Target sequence, from a bacterial MerR HTH family regulatory protein: MQAELYELTEVAQQLGVSPEVVKRFIRMGLVFPAQKHNYKFTRYGVRRLQMILDLYEKSYPMERIEAILNH

Starting antibody Fv, heavy (HC) and light (LC) variable domains: VH: QVKLVESGGGVVQPGRSLRLSCEASGFTFRRNRMHWVRQAPGKGLEWVAVILVFEGEKYYADSVKGRFTISRDNSKNTVFMQMDSLRAEDTAVYYCHRLKLLRNSAEDYWGQGTLVTVSS VL: DIQMTQSPSTLSASVGDRVTITCRASQSVSKFLAWYQQKAGKAPKLLIYKASNLYSGVPSRFSGSGSETDFTLTISSLQPDDVATYYCQQNLNLPYTFGQGTKVEIK

In silico complex, binder last:
Amino acid sequence: MQAELYELTEVAQQLGVSPEVVKRFIRMGLVFPAQKHNYKFTRYGVRRLQMILDLYEKSYPMERIEAILNH
Amino acid sequence: QVKLVESGGGVVQPGRSLRLSCEASGFTFRRNRMHWVRQAPGKGLEWVAVILVFEGEKYYADSVKGRFTISRDNSKNTVFMQMDSLRAEDTAVYYCHRLKLLRNSAEDYWGQGTLVTVSS
Amino acid sequence: DIQMTQSPSTLSASVGDRVTITCRASQSVSKFLAWYQQKAGKAPKLLIYKASNLYSGVPSRFSGSGSETDFTLTISSLQPDDVATYYCQQNLNLPYTFGQGTKVEIK
Repeated sequence: MQAELYELTEVAQQLGVSPEVVKRFIRMGLVFPAQKHNYKFTRYGVRRLQMILDLYEKSYPMERIEAILNH
Repeated sequence: QVKLVESGGGVVQPGRSLRLSCEASGFTFRRNRMHWVRQAPGKGLEWVAVILVFEGEKYYADSVKGRFTISRDNSKNTVFMQMDSLRAEDTAVYYCHRLKLLRNSAEDYWGQGTLVTVSS
Repeated sequence: DIQMTQSPSTLSASVGDRVTITCRASQSVSKFLAWYQQKAGKAPKLLIYKASNLYSGVPSRFSGSGSETDFTLTISSLQPDDVATYYCQQNLNLPYTFGQGTKVEIK
């Protein structure tokens, strides 16, 4: 256990979204938290959330984003 | 270098409307939430509104909810605030504000402010 | 809404004095607390973010401490350039409320 985890509010603020958007991405299976009970994320999880937003910005529909990230 | 420039302030009668603009440069505007903060003459700071980066998500202080609308145009690097049904208590300097919190740093920028005076 | 209460409202101290300003949240804000300095006629400037982190370019005489509901801004040795109004702001939950401000003056 060496990696320091990110809290949900910290992640949301860094990404410019609400915590509810991050929770929505979890429910959609686009990202998986390292600690589910309190929504903790690894640095990799944060990068994955950023990739979702980058693809959204390019006008990819959410089902295409899911396909890209989970392939 | 980061720069925020507000415009659109002025003197208006109660019940009228005014539109504020804040033009941003020096950062990736579309990836950043943007805030409006106001300060009535001789008073403290009051947070007013924010617009986020996903699906046009917006939040308002109760004092302005239903009367003010925040919006953004990412192609113009500009955030707006449409202020309808203005009241005397809306008289303030309005600041465009950007705060980004990172793990071990922050990026904090304010515009110079634009004065809105609501007076009979 | 989370209420932020600062103490004192006005503070008068001598150059070189240690100055302490407190900020209390009506409910926990974790460490999501910022301190701002505002001089007359100017926009605010960030001093401290996440309760205790010194913002880039801010003199080291400024420090912040606390978590959850009770926070402190300290100026270890007050300087004439520190005459200003100081605000805390929580940024855990919207609306991101400010404290009412603390005006710091030189005796």

The site comprised helical surfaces and adjoining loops of the target. It offered acidic residues (Glu7, Glu10, Asp54, Glu57), a short loop from Gly16 to Ser18, and a hydrophobic patch formed by Val21, Phe25, Leu53 and Tyr56. Binder residues are marked HC or LC, unmarked residues belong to the target, and numbering is sequential along each chain. All structures and effects on binding were computed rather than measured.

Engineered together into the starting design, HC Y59I and HC R103N were predicted to loosen binding. HC Tyr59, in CDR-H2, had only grazed Ser18. HC Arg103, in CDR-H3, had formed a salt bridge with Glu10, hydrogen-bonded to the Leu5 backbone and lain against Tyr6 and Glu10. The mutant could not be placed reliably on the target. A short, neutral asparagine seemed a poor substitute for that arginine, although the two replacements were not separated. Neither was kept.

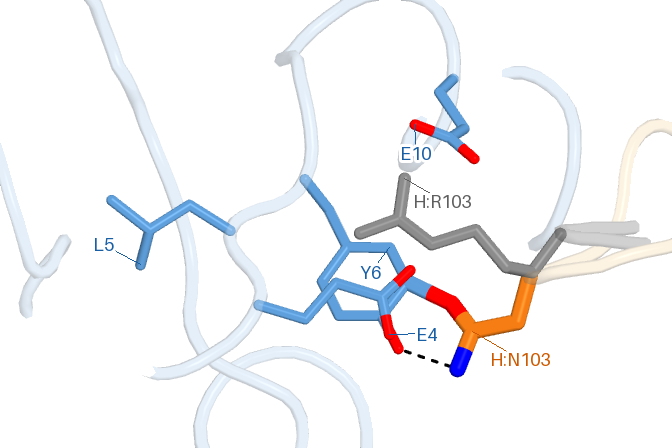
HC R103N, with the old side chain in gray, the new one in orange and target residues Glu4, Leu5, Tyr6 and Glu10 in blue. Only one of the repeated predictions is pictured each time, with dashes for its possible hydrogen bonds; the text counts only contacts that most of the models share.

HC L52D rendered the binder a far weaker partner in the prediction and was discarded. HC Leu52, in CDR-H2, had rested against Val17 and Ser18, whereas the aspartate mutant yielded no dependable binding geometry. Aspartate probably removed useful nonpolar surface and introduced a charge that would be costly to shield from water against this loop.

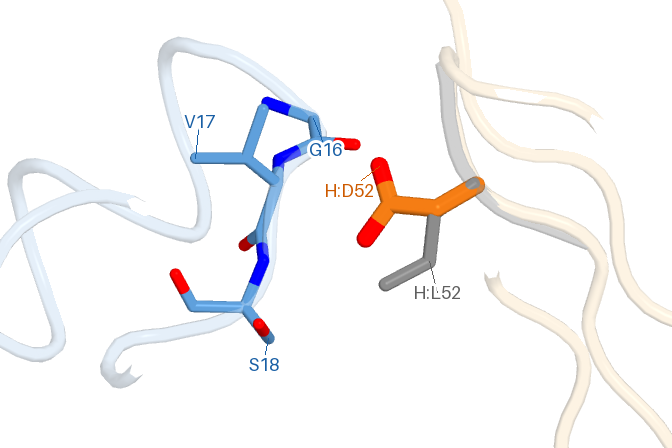
HC L52D, overlaid on the earlier design's pose, beside target Gly16, Val17 and Ser18.

With HC E57H, the binder was expected to bind about as tightly as before. HC Glu57, in CDR-H2, had hydrogen-bonded to Ser18, while histidine merely brushed Val21. Nearby, HC Phe54 gained contact with Val17, and the backbone of HC Glu55 lost its hydrogen bond to Tyr56. These changes were apparently minor or offset one another, and the starting design remained the best so far.

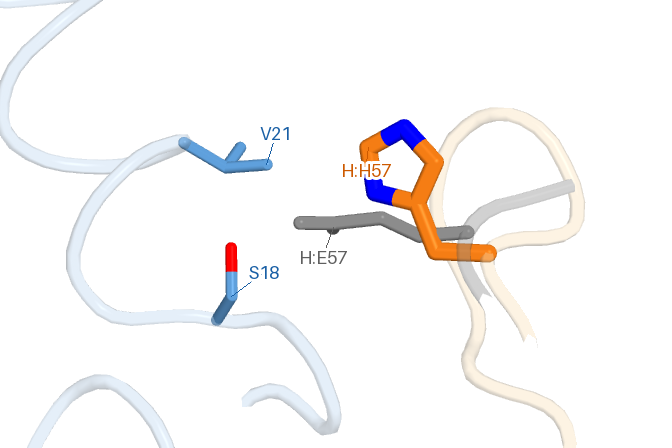
HC E57H with target Ser18 and Val21.

The computed effect of LC F32Y was to improve binding. LC Phe32, in CDR-L1, had lain against Thr9, Glu10 and Gln13. Tyrosine kept the Thr9 contact and added a hydrogen bond to Glu7, although LC Lys50 lost its salt bridge with Glu10. The added hydroxyl plausibly suited this acidic edge of the site by giving the ring a donor for a carboxylate. This mutant became the best design so far.

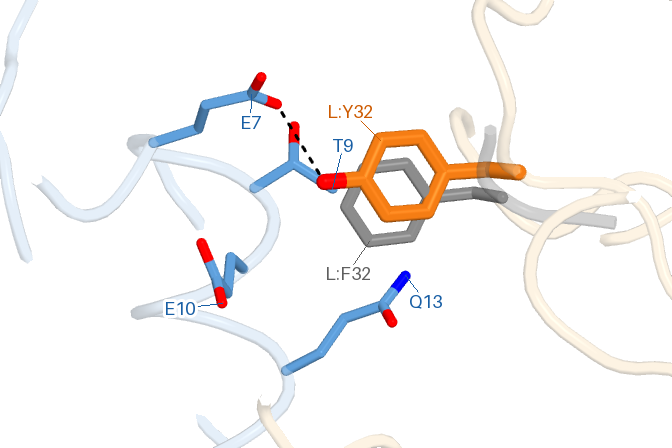
LC F32Y with target Glu7, Thr9, Glu10 and Gln13.

After HC E55L, the binder was predicted to bind more loosely. HC Glu55, in CDR-H2, had formed a salt bridge with Arg24 and engaged Tyr56 through both packing and a hydrogen bond from its own backbone. Leucine retained only the packing, suggesting that nonpolar contact alone could not replace the polar interactions here. Glutamate was retained.

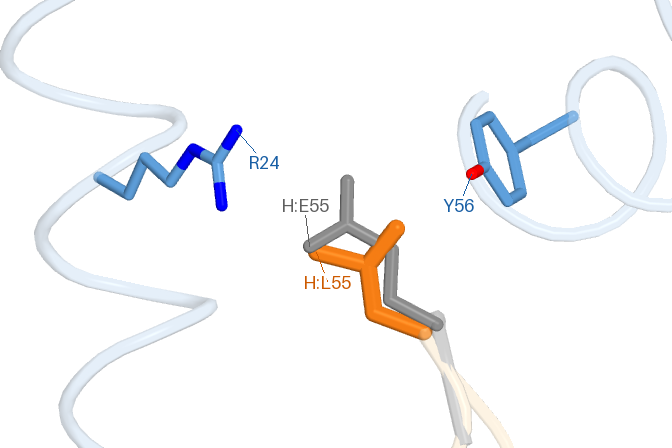
HC E55L with target Arg24 and Tyr56.

Introducing HC R30S and LC S30R increased the predicted affinity. In CDR-H1, serine exchanged the arginine's salt bridge with target Glu57 for a hydrogen bond and stayed packed against it. In CDR-L1, where LC Ser30 had made no lasting contact, arginine formed a salt bridge with Glu7 and a hydrogen bond to Thr9. LC Tyr32 also settled against Glu7, while HC Phe54 lost contact with Leu53. The pair appeared to add an attachment at one acidic patch without abandoning the other, but neither replacement could be credited alone. Both were carried forward.

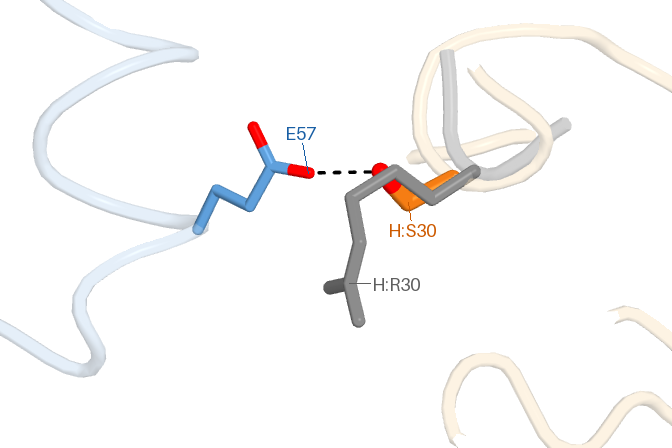
HC R30S with target Glu57.

Built into the best design so far, HC R33K tightened the modelled binding. HC Arg33, in CDR-H1, had hydrogen-bonded to the Val17 backbone. Lysine instead bonded to Gln13 and lay against Gly16, and HC Leu101 in CDR-H3 gained contact with Gln13. The slimmer side chain kept the positive charge and may have let both loops fit more closely around that glutamine. The replacement was adopted.

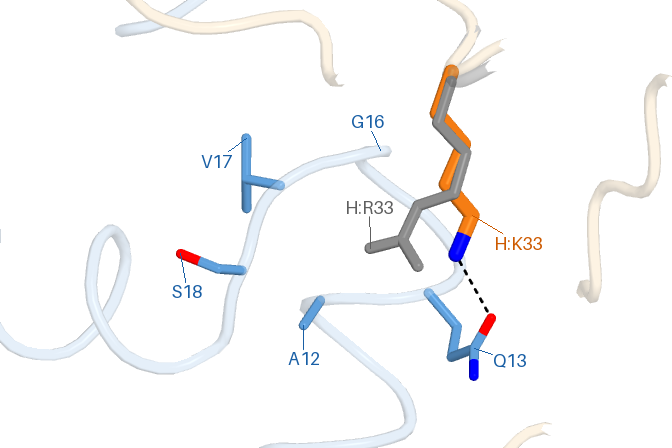
HC R33K with target Gln13, Gly16, Val17 and Ser18.

HC K33H was predicted to make binding far weaker than in the best design so far. Histidine still touched Gly16, but the hydrogen bond to Gln13 disappeared, as did the HC Leu101 contact with that residue. New packing of HC Arg31 on target Glu57 and of HC Lys100 on Gln14 did not compensate. The short, mostly neutral ring probably lacked the reach and charge shared by lysine and arginine. Lysine stayed.

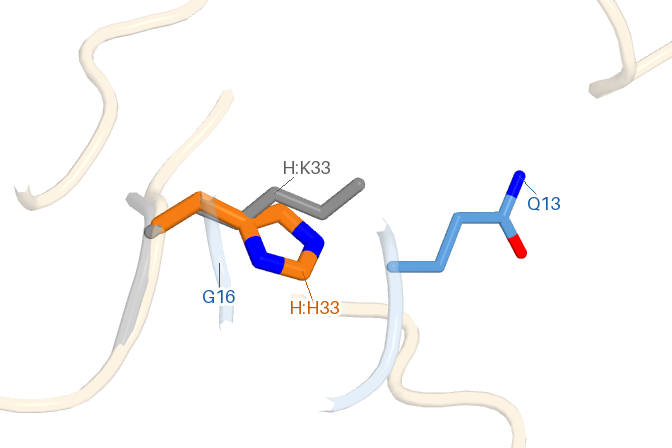
HC K33H with target Gln13 and Gly16.

With LC L92Y, binding was expected to remain about as tight. In CDR-L3, tyrosine rested on Thr9 just as leucine had. LC Tyr32 gained packing against Glu7 and a hydrogen bond to the Glu10 backbone, but these additions brought no evident benefit, and the replacement was not kept.

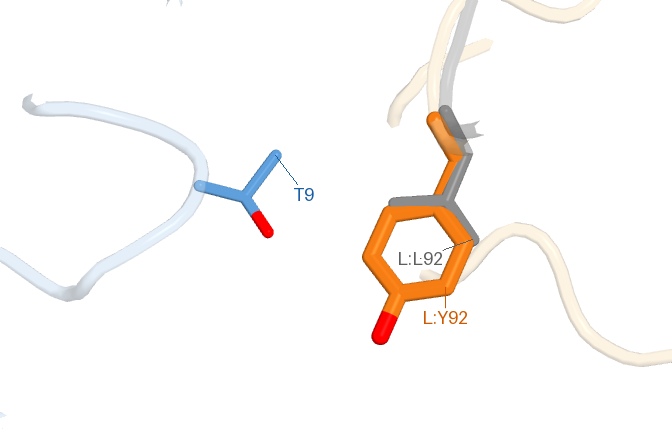
LC L92Y with target Thr9.

Combining LC L92Y with LC L94S did essentially nothing to predicted binding. LC Tyr92 again met Thr9, and neither leucine nor serine at LC position 94, also in CDR-L3, engaged the target consistently. HC Leu52 gained contact with Gly16, and the bond from LC Tyr32 to the Glu10 backbone reappeared. This part of CDR-L3 seemed tolerant of change, and both leucines were left in place.

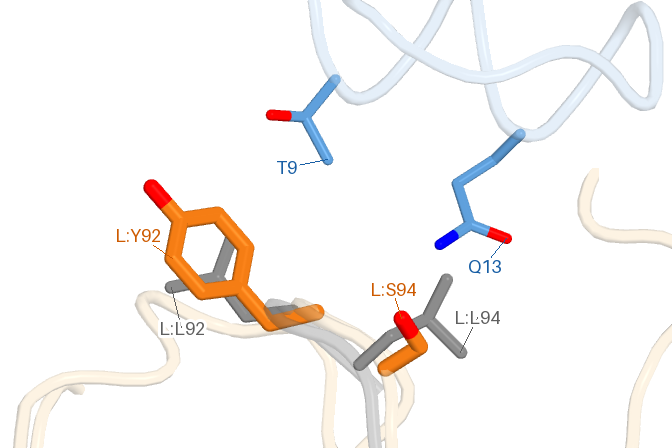
LC L92Y and LC L94S with target Thr9 and Gln13.

After HC L52I and HC R103K, the binder was expected to bind far more loosely. HC Leu52 had covered Val17 and Ser18, while HC Arg103 had packed against Glu4 and Tyr6 and bonded to Glu10 and the Leu5 backbone. No trustworthy pose emerged for the mutant, which was dropped. Both replacements preserved chemical class, but isoleucine branches closer to the backbone than leucine, and lysine lacks arginine's flat guanidinium group with its several donors. Either difference, or both, could have caused the loss.

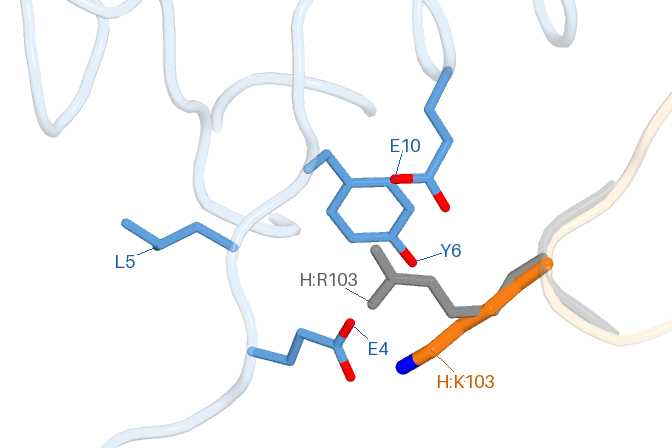
HC R103K, overlaid on the earlier design's pose, beside target Glu4, Leu5, Tyr6 and Glu10.

Introducing HC E55N left the computed affinity essentially unchanged. Asparagine kept the backbone hydrogen bond to Tyr56 but gave up the packing there and the salt bridge with Arg24. The salt bridge therefore seemed dispensable, and leucine's earlier cost more likely reflected its nonpolar character. Loss of the backbone bond may have contributed in that case, although the HC E57H mutant had lost it without a net penalty. The design kept HC Glu55.

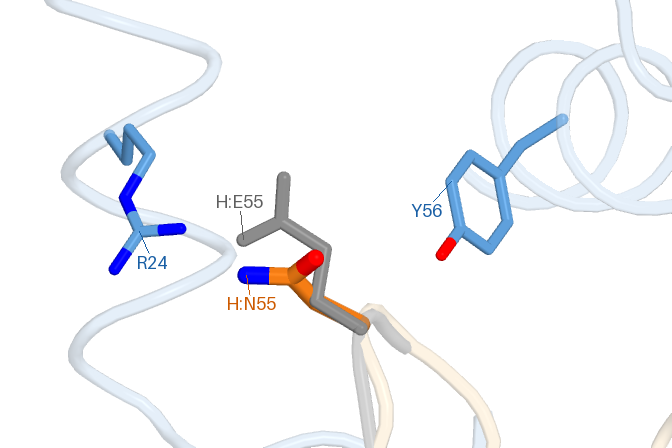
HC E55N with target Arg24 and Tyr56.

Engineered into the best design so far, HC R31E loosened the predicted binding. HC Arg31, in CDR-H1, had formed a salt bridge with Asp54, and glutamate placed a negative charge beside that same carboxylate. HC Arg103 also lost contact with Glu4. Turning an attraction into a repulsion was the simplest explanation, and the mutant was set aside.

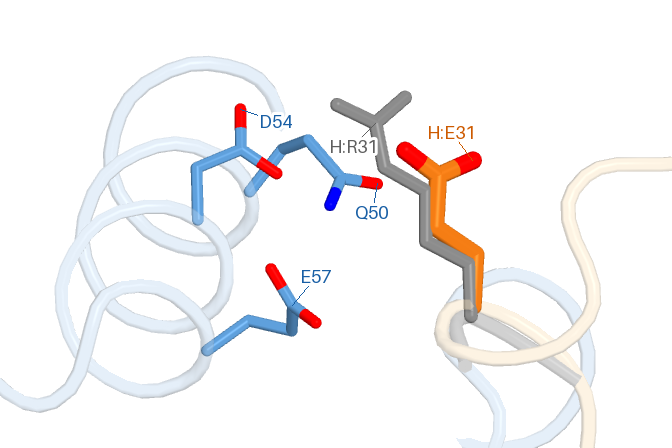
HC R31E with target Gln50, Asp54 and Glu57.

LC L92F left the binder about equally potent in modelled binding and was not adopted. Phenylalanine lay on Thr9, as leucine and tyrosine had, and LC Tyr32 again bonded to the Glu10 backbone. The Thr9 contact thus appeared to be served equally well by aliphatic and aromatic side chains.

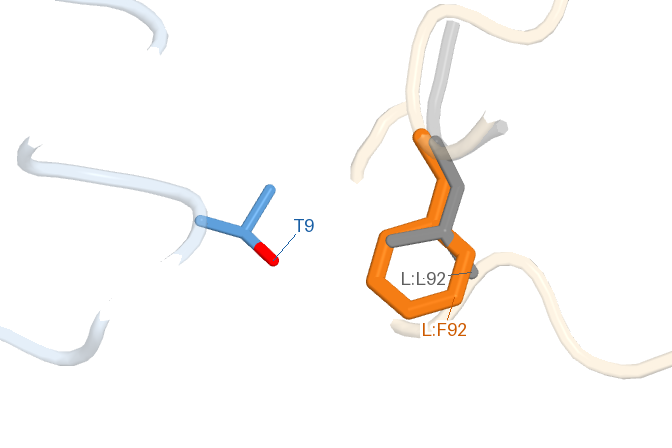
LC L92F with target Thr9.

With LC Y32H, the binder was expected to bind less tightly. Histidine formed a hydrogen bond to Thr9 but lost the tyrosine's packing there and its hydrogen bond to Glu7. Since phenylalanine had also fared worse than tyrosine, the position seemed to favor a ring carrying a donor far enough out to reach Glu7. Tyrosine was retained.

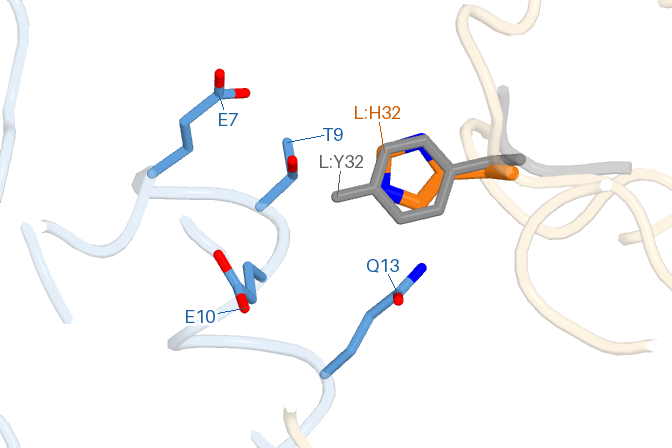
LC Y32H with target Glu7, Thr9, Glu10 and Gln13.

The predicted effect of HC S30D together with HC R103L was to reduce binding sharply. HC Ser30 had touched and hydrogen-bonded to target Glu57, whereas aspartate, possibly repelled, made no stable contact. HC Leu103 still met Tyr6 but lost the arginine's interactions with Glu4, Glu10 and the Leu5 backbone, and HC Leu102 parted from Gln14. Both replacements plausibly worsened the match to an acidic surface, although their shares were unresolved. Neither was kept.

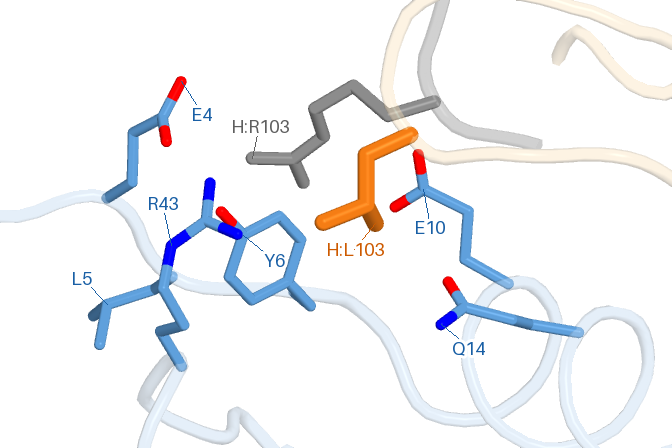
HC R103L with target Glu4, Leu5, Tyr6, Glu10 and Gln14.

The best design overall carried HC R30S, HC R33K, LC S30R and LC F32Y. It was predicted to bind far better than the starting design, and its interface was modelled with confidence.

Final sequence: VH: QVKLVESGGGVVQPGRSLRLSCEASGFTFSRNKMHWVRQAPGKGLEWVAVILVFEGEKYYADSVKGRFTISRDNSKNTVFMQMDSLRAEDTAVYYCHRLKLLRNSAEDYWGQGTLVTVSS VL: DIQMTQSPSTLSASVGDRVTITCRASQSVRKYLAWYQQKAGKAPKLLIYKASNLYSGVPSRFSGSGSETDFTLTISSLQPDDVATYYCQQNLNLPYTFGQGTKVEIK

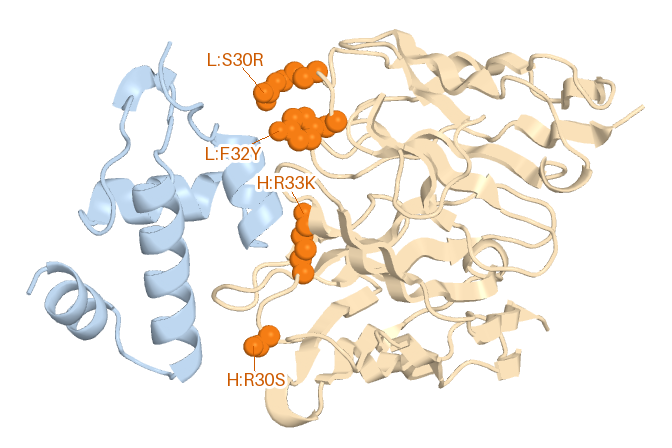
The final complex, with the target in pale blue, the binder in pale orange and the side chains that differ from the start as orange spheres.

Taken together, the predictions favored a binder that met the target's acidic residues with positive charges and hydrogen-bond donors. Single replacements supported arginine at HC position 31, facing Asp54, and tyrosine at LC position 32, reaching Glu7. LC Arg30 near Glu7 and HC Ser30 near target Glu57 were favored as a pair. HC Arg103, spanning Glu4, Leu5, Tyr6 and Glu10, appeared worth preserving: every mutant lacking it fared worse, although each carried a second replacement.

Around Gln13 and the Gly16 to Ser18 loop, the predictions favored lysine at HC position 33 and leucine at HC position 52. HC Val53 formed a backbone-to-backbone hydrogen bond with Gly16, and HC Phe54 lay against Val21, Phe25, Leu53, Tyr56 and Met62, but neither was varied. There was more freedom at HC position 55 (glutamate or asparagine), HC position 57 (glutamate or histidine) and LC position 92 (leucine, phenylalanine or tyrosine). The predictions argued against acidic side chains at HC positions 31 and 52, histidine at HC position 33 or LC position 32, and leucine at HC position 55.